User: What is the target, and where does the antibody sit on it?

Expert: It is adenosylcobinamide kinase from Bacillaceae, possibly just one domain. The antibody Fv sits on a helical site that mixes charged and hydrophobic side chains. All structures and outcomes here come from computation, with no experimental measurement behind them.

User: The target sequence is: MNIRERIVVFEGLEAAIRRIPDVAHWKRMFRIWHEWEQQGAGRTVVWIGSDITQGIVPVEKEERLWRDVTGWCYQQLAQLCDRVDRVWCGLAERMK

The starting Fv is: VH: QVQLVESGPGRVKPSQTLSLTCTVSGDSISDSDYEWNWIRQPAGKELEWIGRIFHDIPRSYNPSLKSRVTISVDRSKNEFSLTLNSVTAADTAVYFCGRDTPDGAIVYWGQGTLVTVSS VL: AIQMTQSPSTLSASVGDRVTITCRASQDIDDDVAWYQQKPGKAPKLLIYDADKLESGVPTRFSGSGSGTEFTLTISSLQPDDFASYYCQQYYTRSTFGRGTKVEIK

Modelled complex:
Amino acid sequence: MNIRERIVVFEGLEAAIRRIPDVAHWKRMFRIWHEWEQQGAGRTVVWIGSDITQGIVPVEKEERLWRDVTGWCYQQLAQLCDRVDRVWCGLAERMK
Amino acid sequence: QVQLVESGPGRVKPSQTLSLTCTVSGDSISDSDYEWNWIRQPAGKELEWIGRIFHDIPRSYNPSLKSRVTISVDRSKNEFSLTLNSVTAADTAVYFCGRDTPDGAIVYWGQGTLVTVSS
Amino acid sequence: AIQMTQSPSTLSASVGDRVTITCRASQDIDDDVAWYQQKPGKAPKLLIYDADKLESGVPTRFSGSGSGTEFTLTISSLQPDDFASYYCQQYYTRSTFGRGTKVEIK
């Protein structure tokens, strides 16, 4: 275990947001891990999530909340992160 | 309901290590969605944030203290601890532990414990 | 690090006065500011969080305002229990406290 080079990967961010559809919660989680990333050399935090904002707006209140909170979270991460990629059909496009 | 209590020695000699423990009741450190903070205040001086920990892994420290400070959790005792190395007289202060809210403000504070650094 | 410049350092006032305390952040910190009251020998008590939200159980004579870089705590009508020290705190990144304002009886 190499404590100098630590990569923490959070997969399925949109599913995690579905379980806790709360903007204040995710603002805090992003800050916590960002601060951890910045205080040690060789640390990297990776957030991976599906783009769920495409298509028809859901009728159900809980589904709309989920999409809205996920959209907000992706905006916050796009501002916070050094690098943002969009992966489509196996091809990565660097957005930042 | 939620209560935090600091404990540790009241006096530490210069160049040695200061160690404090905060015992938490009414909430679970490992199961809660809150951060656990250490703050200090020298006599007649301003509050200084030392750092905080979330669960066990992501920790955040005041940059001015980062090289000397460690915050850790004992899940079995529901406690979190402060270790400050190589102390000097400037580290004499009342030390508080605290739990923040999701917003980052500190609502629950311990009563504080005085630590004097002297020969 | 984000500096919080709090003013005044000391404020003399009488019961019934309107008191205003300010903090300026060295950068935009949105509304990530809290205000605390502290009496001698006691832990700080949270009054205001997120710049303008009153903590449960805090008297309504306390209010906060501001966003970005400038923030104020106001006591609309000072009461005897309000003679204390007051601190602002930013929690936008890590945390920094202002140096405090001591509110004294005139």

How are residues named?

Expert: Numbering is sequential along each chain. H: and L: mark the antibody's heavy and light chains, and unprefixed residues are the target's, whose site spans Ala24 to Gln39. Each candidate is compared with the parent sequence, the best design so far.

User: What does L:Y92F do?

Expert: L:Tyr92, in CDR-L3, only grazes Arg31 and Glu35. Removing its hydroxyl brings a predicted loss. The phenylalanine brushes Arg31 and Leu80, and the hydroxyl may have suited these charged surroundings better.

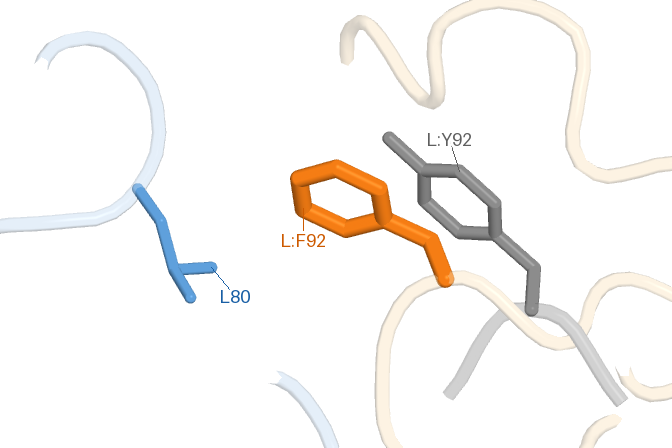
L:Y92F near Leu80, with the old side chain gray, the new one orange and target residues blue. Only one of the repeated predictions is pictured each time, with dashes for its possible hydrogen bonds; only those that persist from model to model count as bonds in the text.

User: And H:R52K/L:R94G?

Expert: H:Arg52, in CDR-H2, forms a salt bridge with Glu35 while lying near the like-charged Arg31. The backbone of L:Arg94, in CDR-L3, hydrogen-bonds to Glu35. The modelled interface deteriorates sharply, and no reliable pose emerges. Lysine may not reproduce arginine's geometry, or glycine may loosen the loop.

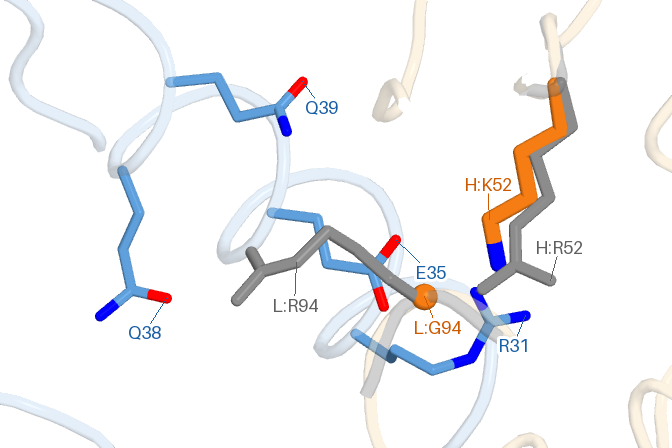
H:R52K/L:R94G overlaid on the parent's pose, beside Arg31, Glu35, Gln38 and Gln39.

User: What about H:D31N/L:T93S?

Expert: H:Asp31, in CDR-H1, has no consistent target contact, and L:Thr93 just skims Glu35. The result is a large predicted loss, with no dependable pose. The contacts do not explain it.

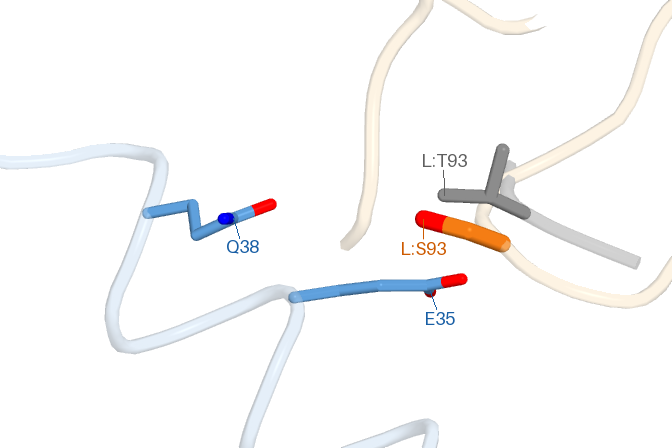
L:T93S near Glu35 and Gln38.

User: How does H:R52W/H:F54D fare?

Expert: H:Arg52 pairs with Glu35, and H:Phe54 rests against Met29 and Ile32. Again the predicted loss is large and the pose unresolved. Giving up a salt bridge while putting a carboxylate against hydrophobic residues could be costly on both fronts.

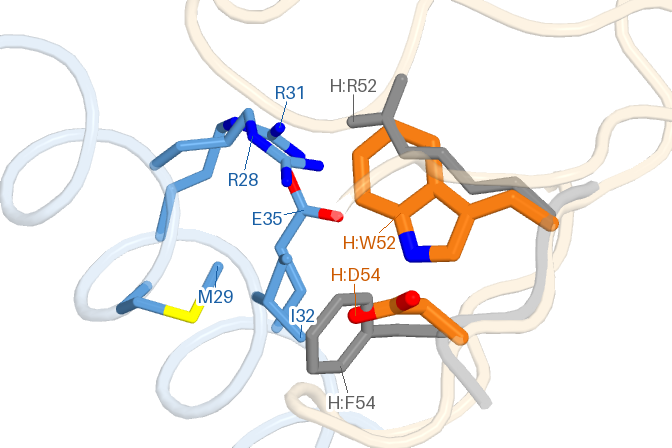
H:R52W/H:F54D overlaid on the parent's pose, beside Arg28, Met29, Arg31, Ile32 and Glu35.

User: What happens with H:R59K/L:R94F?

Expert: H:Arg59 lightly touches Trp36 and Gln39, while L:Arg94 has its backbone bond to Glu35. The modelled interface improves, and this becomes the parent sequence. H:Lys59 makes a backbone hydrogen bond to Gln39. L:Phe94 keeps the Glu35 bond and lies against Glu35, Gln38 and Gln39, while H:Ile57 extends its packing to Met29 and Ile32. The ring probably helps by covering the carbon stems of polar side chains, though neither mutation is isolated.

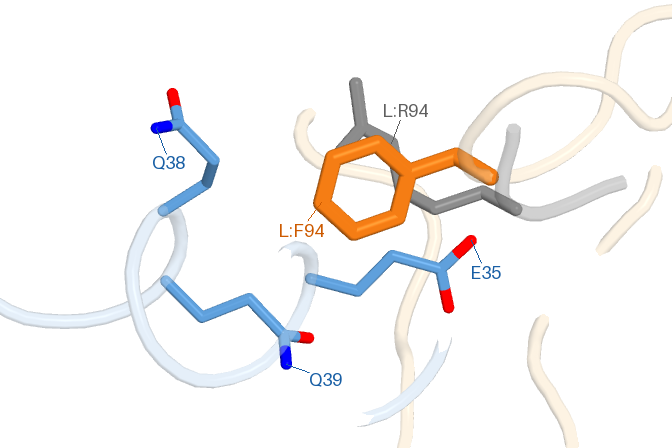
L:R94F with Glu35, Gln38 and Gln39.

User: And H:Y61R?

Expert: H:Tyr61 hydrogen-bonds to Gln39 through its backbone. The prediction is essentially unchanged, so the parent stays. Arginine makes the same bond, suggesting that the side chain matters little.

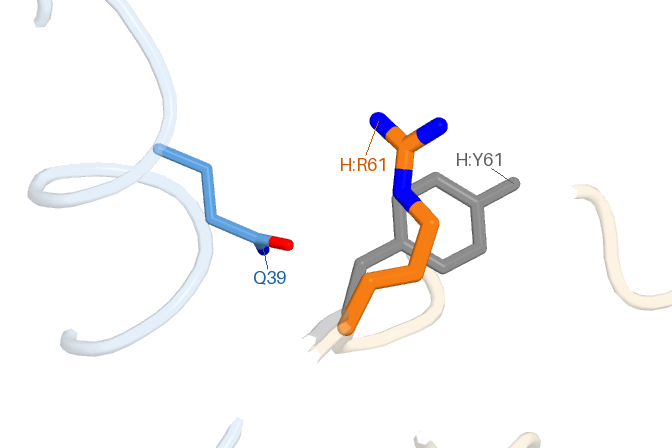
H:Y61R beside Gln39.

User: What does H:I57R/H:S60N do?

Expert: H:Ile57 packs against Met29, Ile32 and Trp33, and H:Ser60 both hydrogen-bonds to and rests on Glu35. The modelled interface deteriorates. H:Asn60 keeps Glu35 and adds bonds to Gln39 and the backbones of Ile32 and Trp36, but H:Arg57 has no stable contact. The extra hydrogen bonds apparently cannot repay the lost hydrophobic packing.

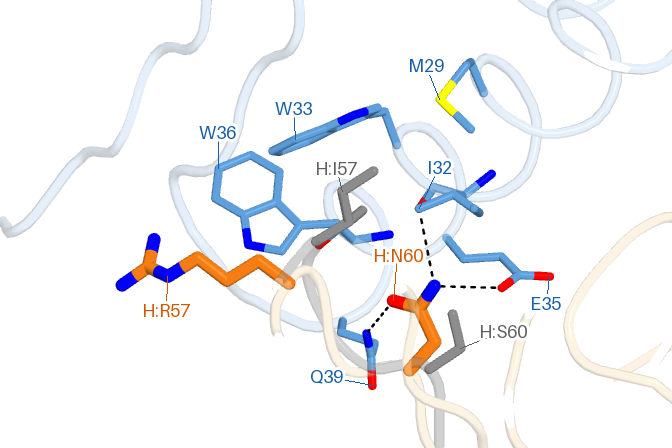
H:I57R/H:S60N with Met29, Ile32, Trp33, Glu35, Trp36 and Gln39.

User: How about H:R52S/H:T101N?

Expert: H:Arg52 bridges to Glu35, and the backbone of H:Thr101, in CDR-H3, bonds to Arg28. A large predicted loss follows, without a trustworthy pose. Serine is short and uncharged, so the missing salt bridge is a plausible cause.

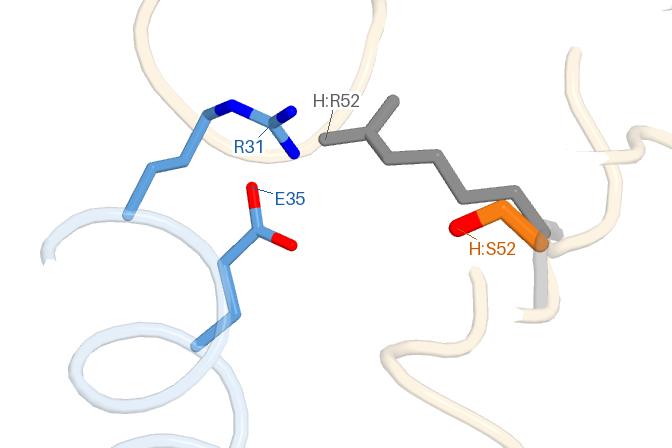
H:R52S overlaid on the parent's pose, beside Arg31 and Glu35.

User: And H:F54M/L:Y91F?

Expert: H:Phe54 covers Arg28, Met29 and Ile32, while L:Tyr91 grazes Arg31. The modelled interface holds about level, and neither mutation is kept. H:Met54 packs only against Met29, and L:Phe91 still grazes Arg31. A smaller hydrophobic residue seems sufficient at H:54.

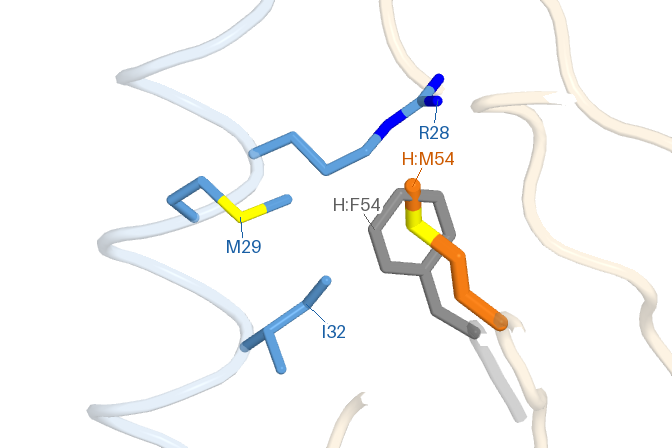
H:F54M with Arg28, Met29 and Ile32.

User: What about L:D32Q?

Expert: L:Asp32, in CDR-L1, forms a salt bridge with Lys27. There is no clear predicted gain or loss, so the parent stands. Glutamine only brushes Lys27, which suggests that this ion pair contributes little.

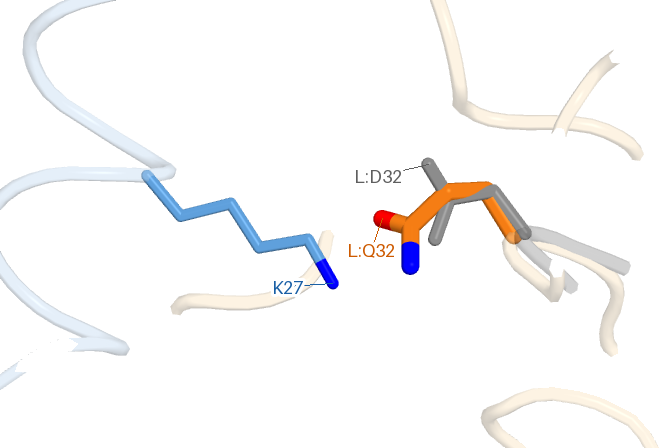
L:D32Q beside Lys27.

User: What happens with L:F94P?

Expert: L:Phe94 has the backbone bond to Glu35 and packs along Glu35, Gln38 and Gln39. The modelled interface deteriorates severely. Proline keeps no lasting contact, and H:Phe54 and H:Ile57 lose some packing too. Proline lacks both an aromatic face and a backbone NH, and it restricts loop shape, any of which could matter.

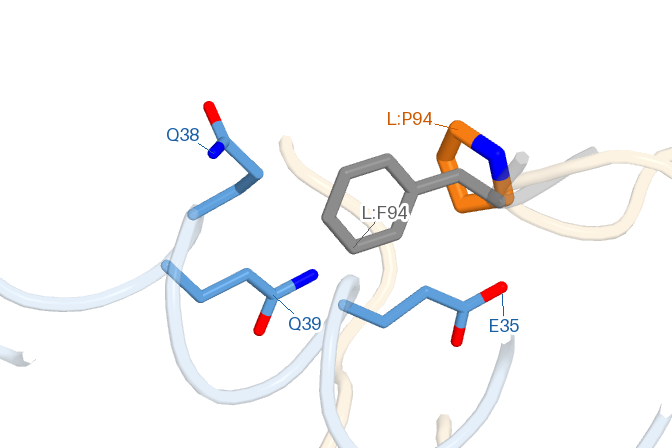
L:F94P with Glu35, Gln38 and Gln39.

User: And H:T101N/L:T93R?

Expert: H:Thr101 bonds to Arg28 through its backbone, and L:Thr93 skims His34 and Glu35. This is a predicted gain, and both mutations enter the parent sequence. H:Asn101 only brushes Arg28, L:Arg93 lightly touches His34, Glu35 and Leu80, and H:Glu35 loses its salt bridge to Arg28, so the contacts offer no clear explanation. The result does point to H:R52S as the likelier problem in the earlier pairing with H:T101N.

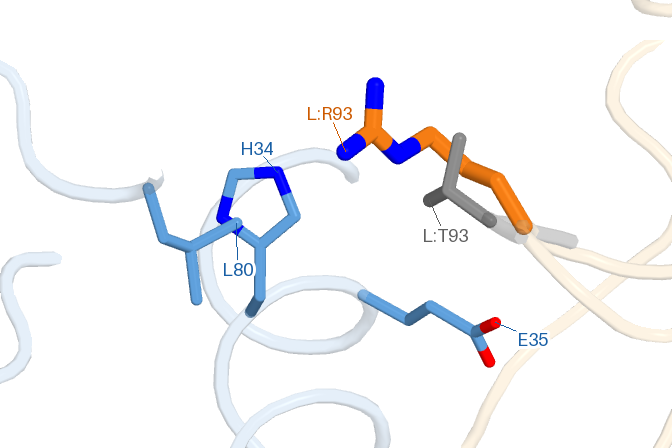
L:T93R near His34, Glu35 and Leu80.

User: How does H:I57Y fare?

Expert: In the current parent, H:Ile57 packs only against Trp33. The modelled interface improves, and the mutation is carried forward. Tyrosine spans Met29, Ile32 and Trp33, and H:Glu35 regains its salt bridge to Arg28, though a few other contacts drop away. A broad ring probably covers this hydrophobic patch better than isoleucine, without arginine's charge.

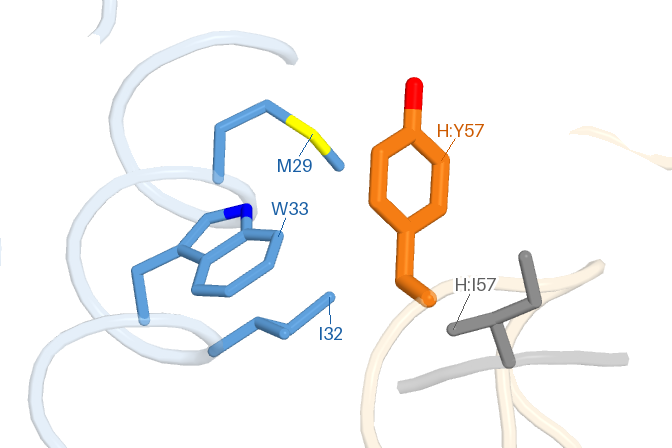
H:I57Y with Met29, Ile32 and Trp33.

User: What about H:S60F/L:D32R?

Expert: H:Ser60 hydrogen-bonds to Glu35, and L:Asp32 pairs with Lys27. The predicted loss is large, and the pose shifts. H:Phe60 packs against Glu35, Trp36 and Gln39 but loses the hydrogen bond, while L:Arg32 lands near Arg31. Since neutral glutamine is tolerated at L:32, crowding at H:60 or charge repulsion is likelier to blame than the missing salt bridge.

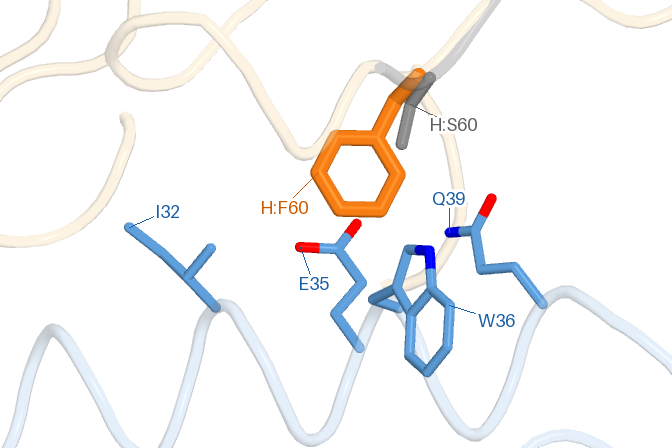
H:S60F with Ile32, Glu35, Trp36 and Gln39.

User: And H:E35R/H:N101D?

Expert: The antibody's H:Glu35, in CDR-H1, forms salt bridges with Arg28 and Arg31, and H:Asn101 has a backbone bond to Arg28 in this parent's model. The modelled interface deteriorates greatly. H:Arg35 faces the like-charged Arg31, H:Asp101 makes no steady contact, and H:Asp100 loses its salt bridge to Arg28. Reversing a charge opposite these arginines is the likely cause, although the mutations come together.

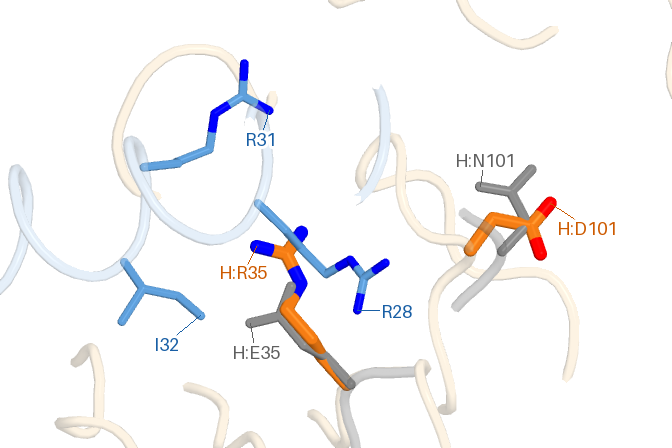
H:E35R/H:N101D with Arg28, Arg31 and Ile32.

User: What does H:R52W/L:F94Y do?

Expert: H:Arg52 pairs with Glu35 and packs against Arg31, while L:Phe94 covers Glu35, Gln38 and Gln39. The candidate shows a large predicted loss. H:Trp52 touches Ile32 and Glu35 and hydrogen-bonds to the latter, but cannot form a salt bridge. L:Tyr94 keeps the backbone bond yet packs only against Gln39. Every replacement of H:Arg52 accompanies a large predicted loss, which suggests it matters, though it never changes alone.

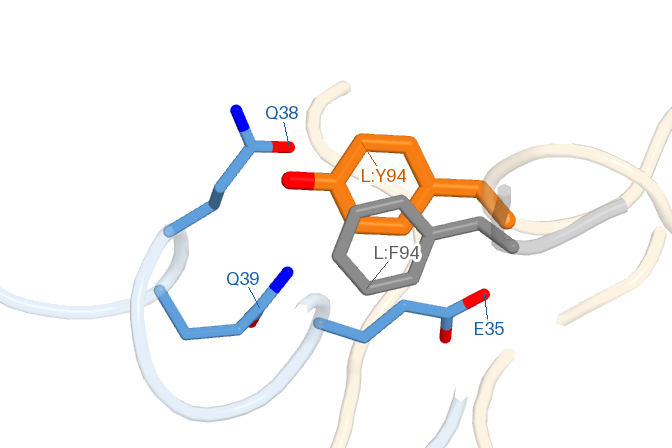
L:F94Y with Glu35, Gln38 and Gln39.

User: Which design comes out best overall?

Expert: The one carrying H:I57Y/H:R59K/H:T101N/L:T93R/L:R94F. It shows a large predicted gain over the start and a confidently modelled interface, in which L:Arg93 also packs against and hydrogen-bonds to His34.

Its sequence is: VH: QVQLVESGPGRVKPSQTLSLTCTVSGDSISDSDYEWNWIRQPAGKELEWIGRIFHDYPKSYNPSLKSRVTISVDRSKNEFSLTLNSVTAADTAVYFCGRDNPDGAIVYWGQGTLVTVSS VL: AIQMTQSPSTLSASVGDRVTITCRASQDIDDDVAWYQQKPGKAPKLLIYDADKLESGVPTRFSGSGSGTEFTLTISSLQPDDFASYYCQQYYRFSTFGRGTKVEIK

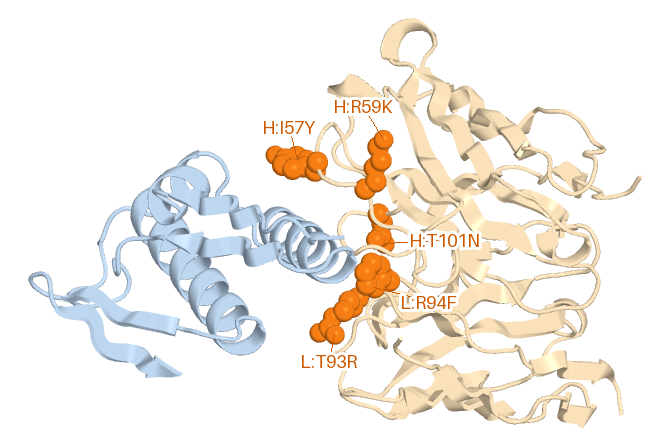
The whole final complex, with the target pale blue, the binder pale orange and side chains that differ from the start as orange spheres.

User: So what does this target want from a binder?

Expert: The predictions favor matched charges around a hydrophobic patch. Acidic H:Glu35 and H:Asp100 meet Arg28, with H:Glu35 also reaching Arg31, and H:Arg52 pairs with the target's Glu35. Met29, Ile32, Trp33 and Trp36 suit hydrophobic cover from CDR-H2: phenylalanine or methionine at H:54, tyrosine at H:57 and the existing H:Pro58. Toward the other end of the site, the models favor small, polar H:Ser60 against Glu35 and L:Phe94 across Glu35, Gln38 and Gln39, with backbone bonds from H:59 and H:61 to Gln39. H:61 and L:32 tolerate some change.

The predictions argue against proline at L:94 and losing the hydroxyl of L:Tyr92. With less certainty, because those mutations come in pairs, they also disfavor replacing H:Arg52, charges at H:54 or H:57, bulk at H:60, and positive residues at H:35 or L:32.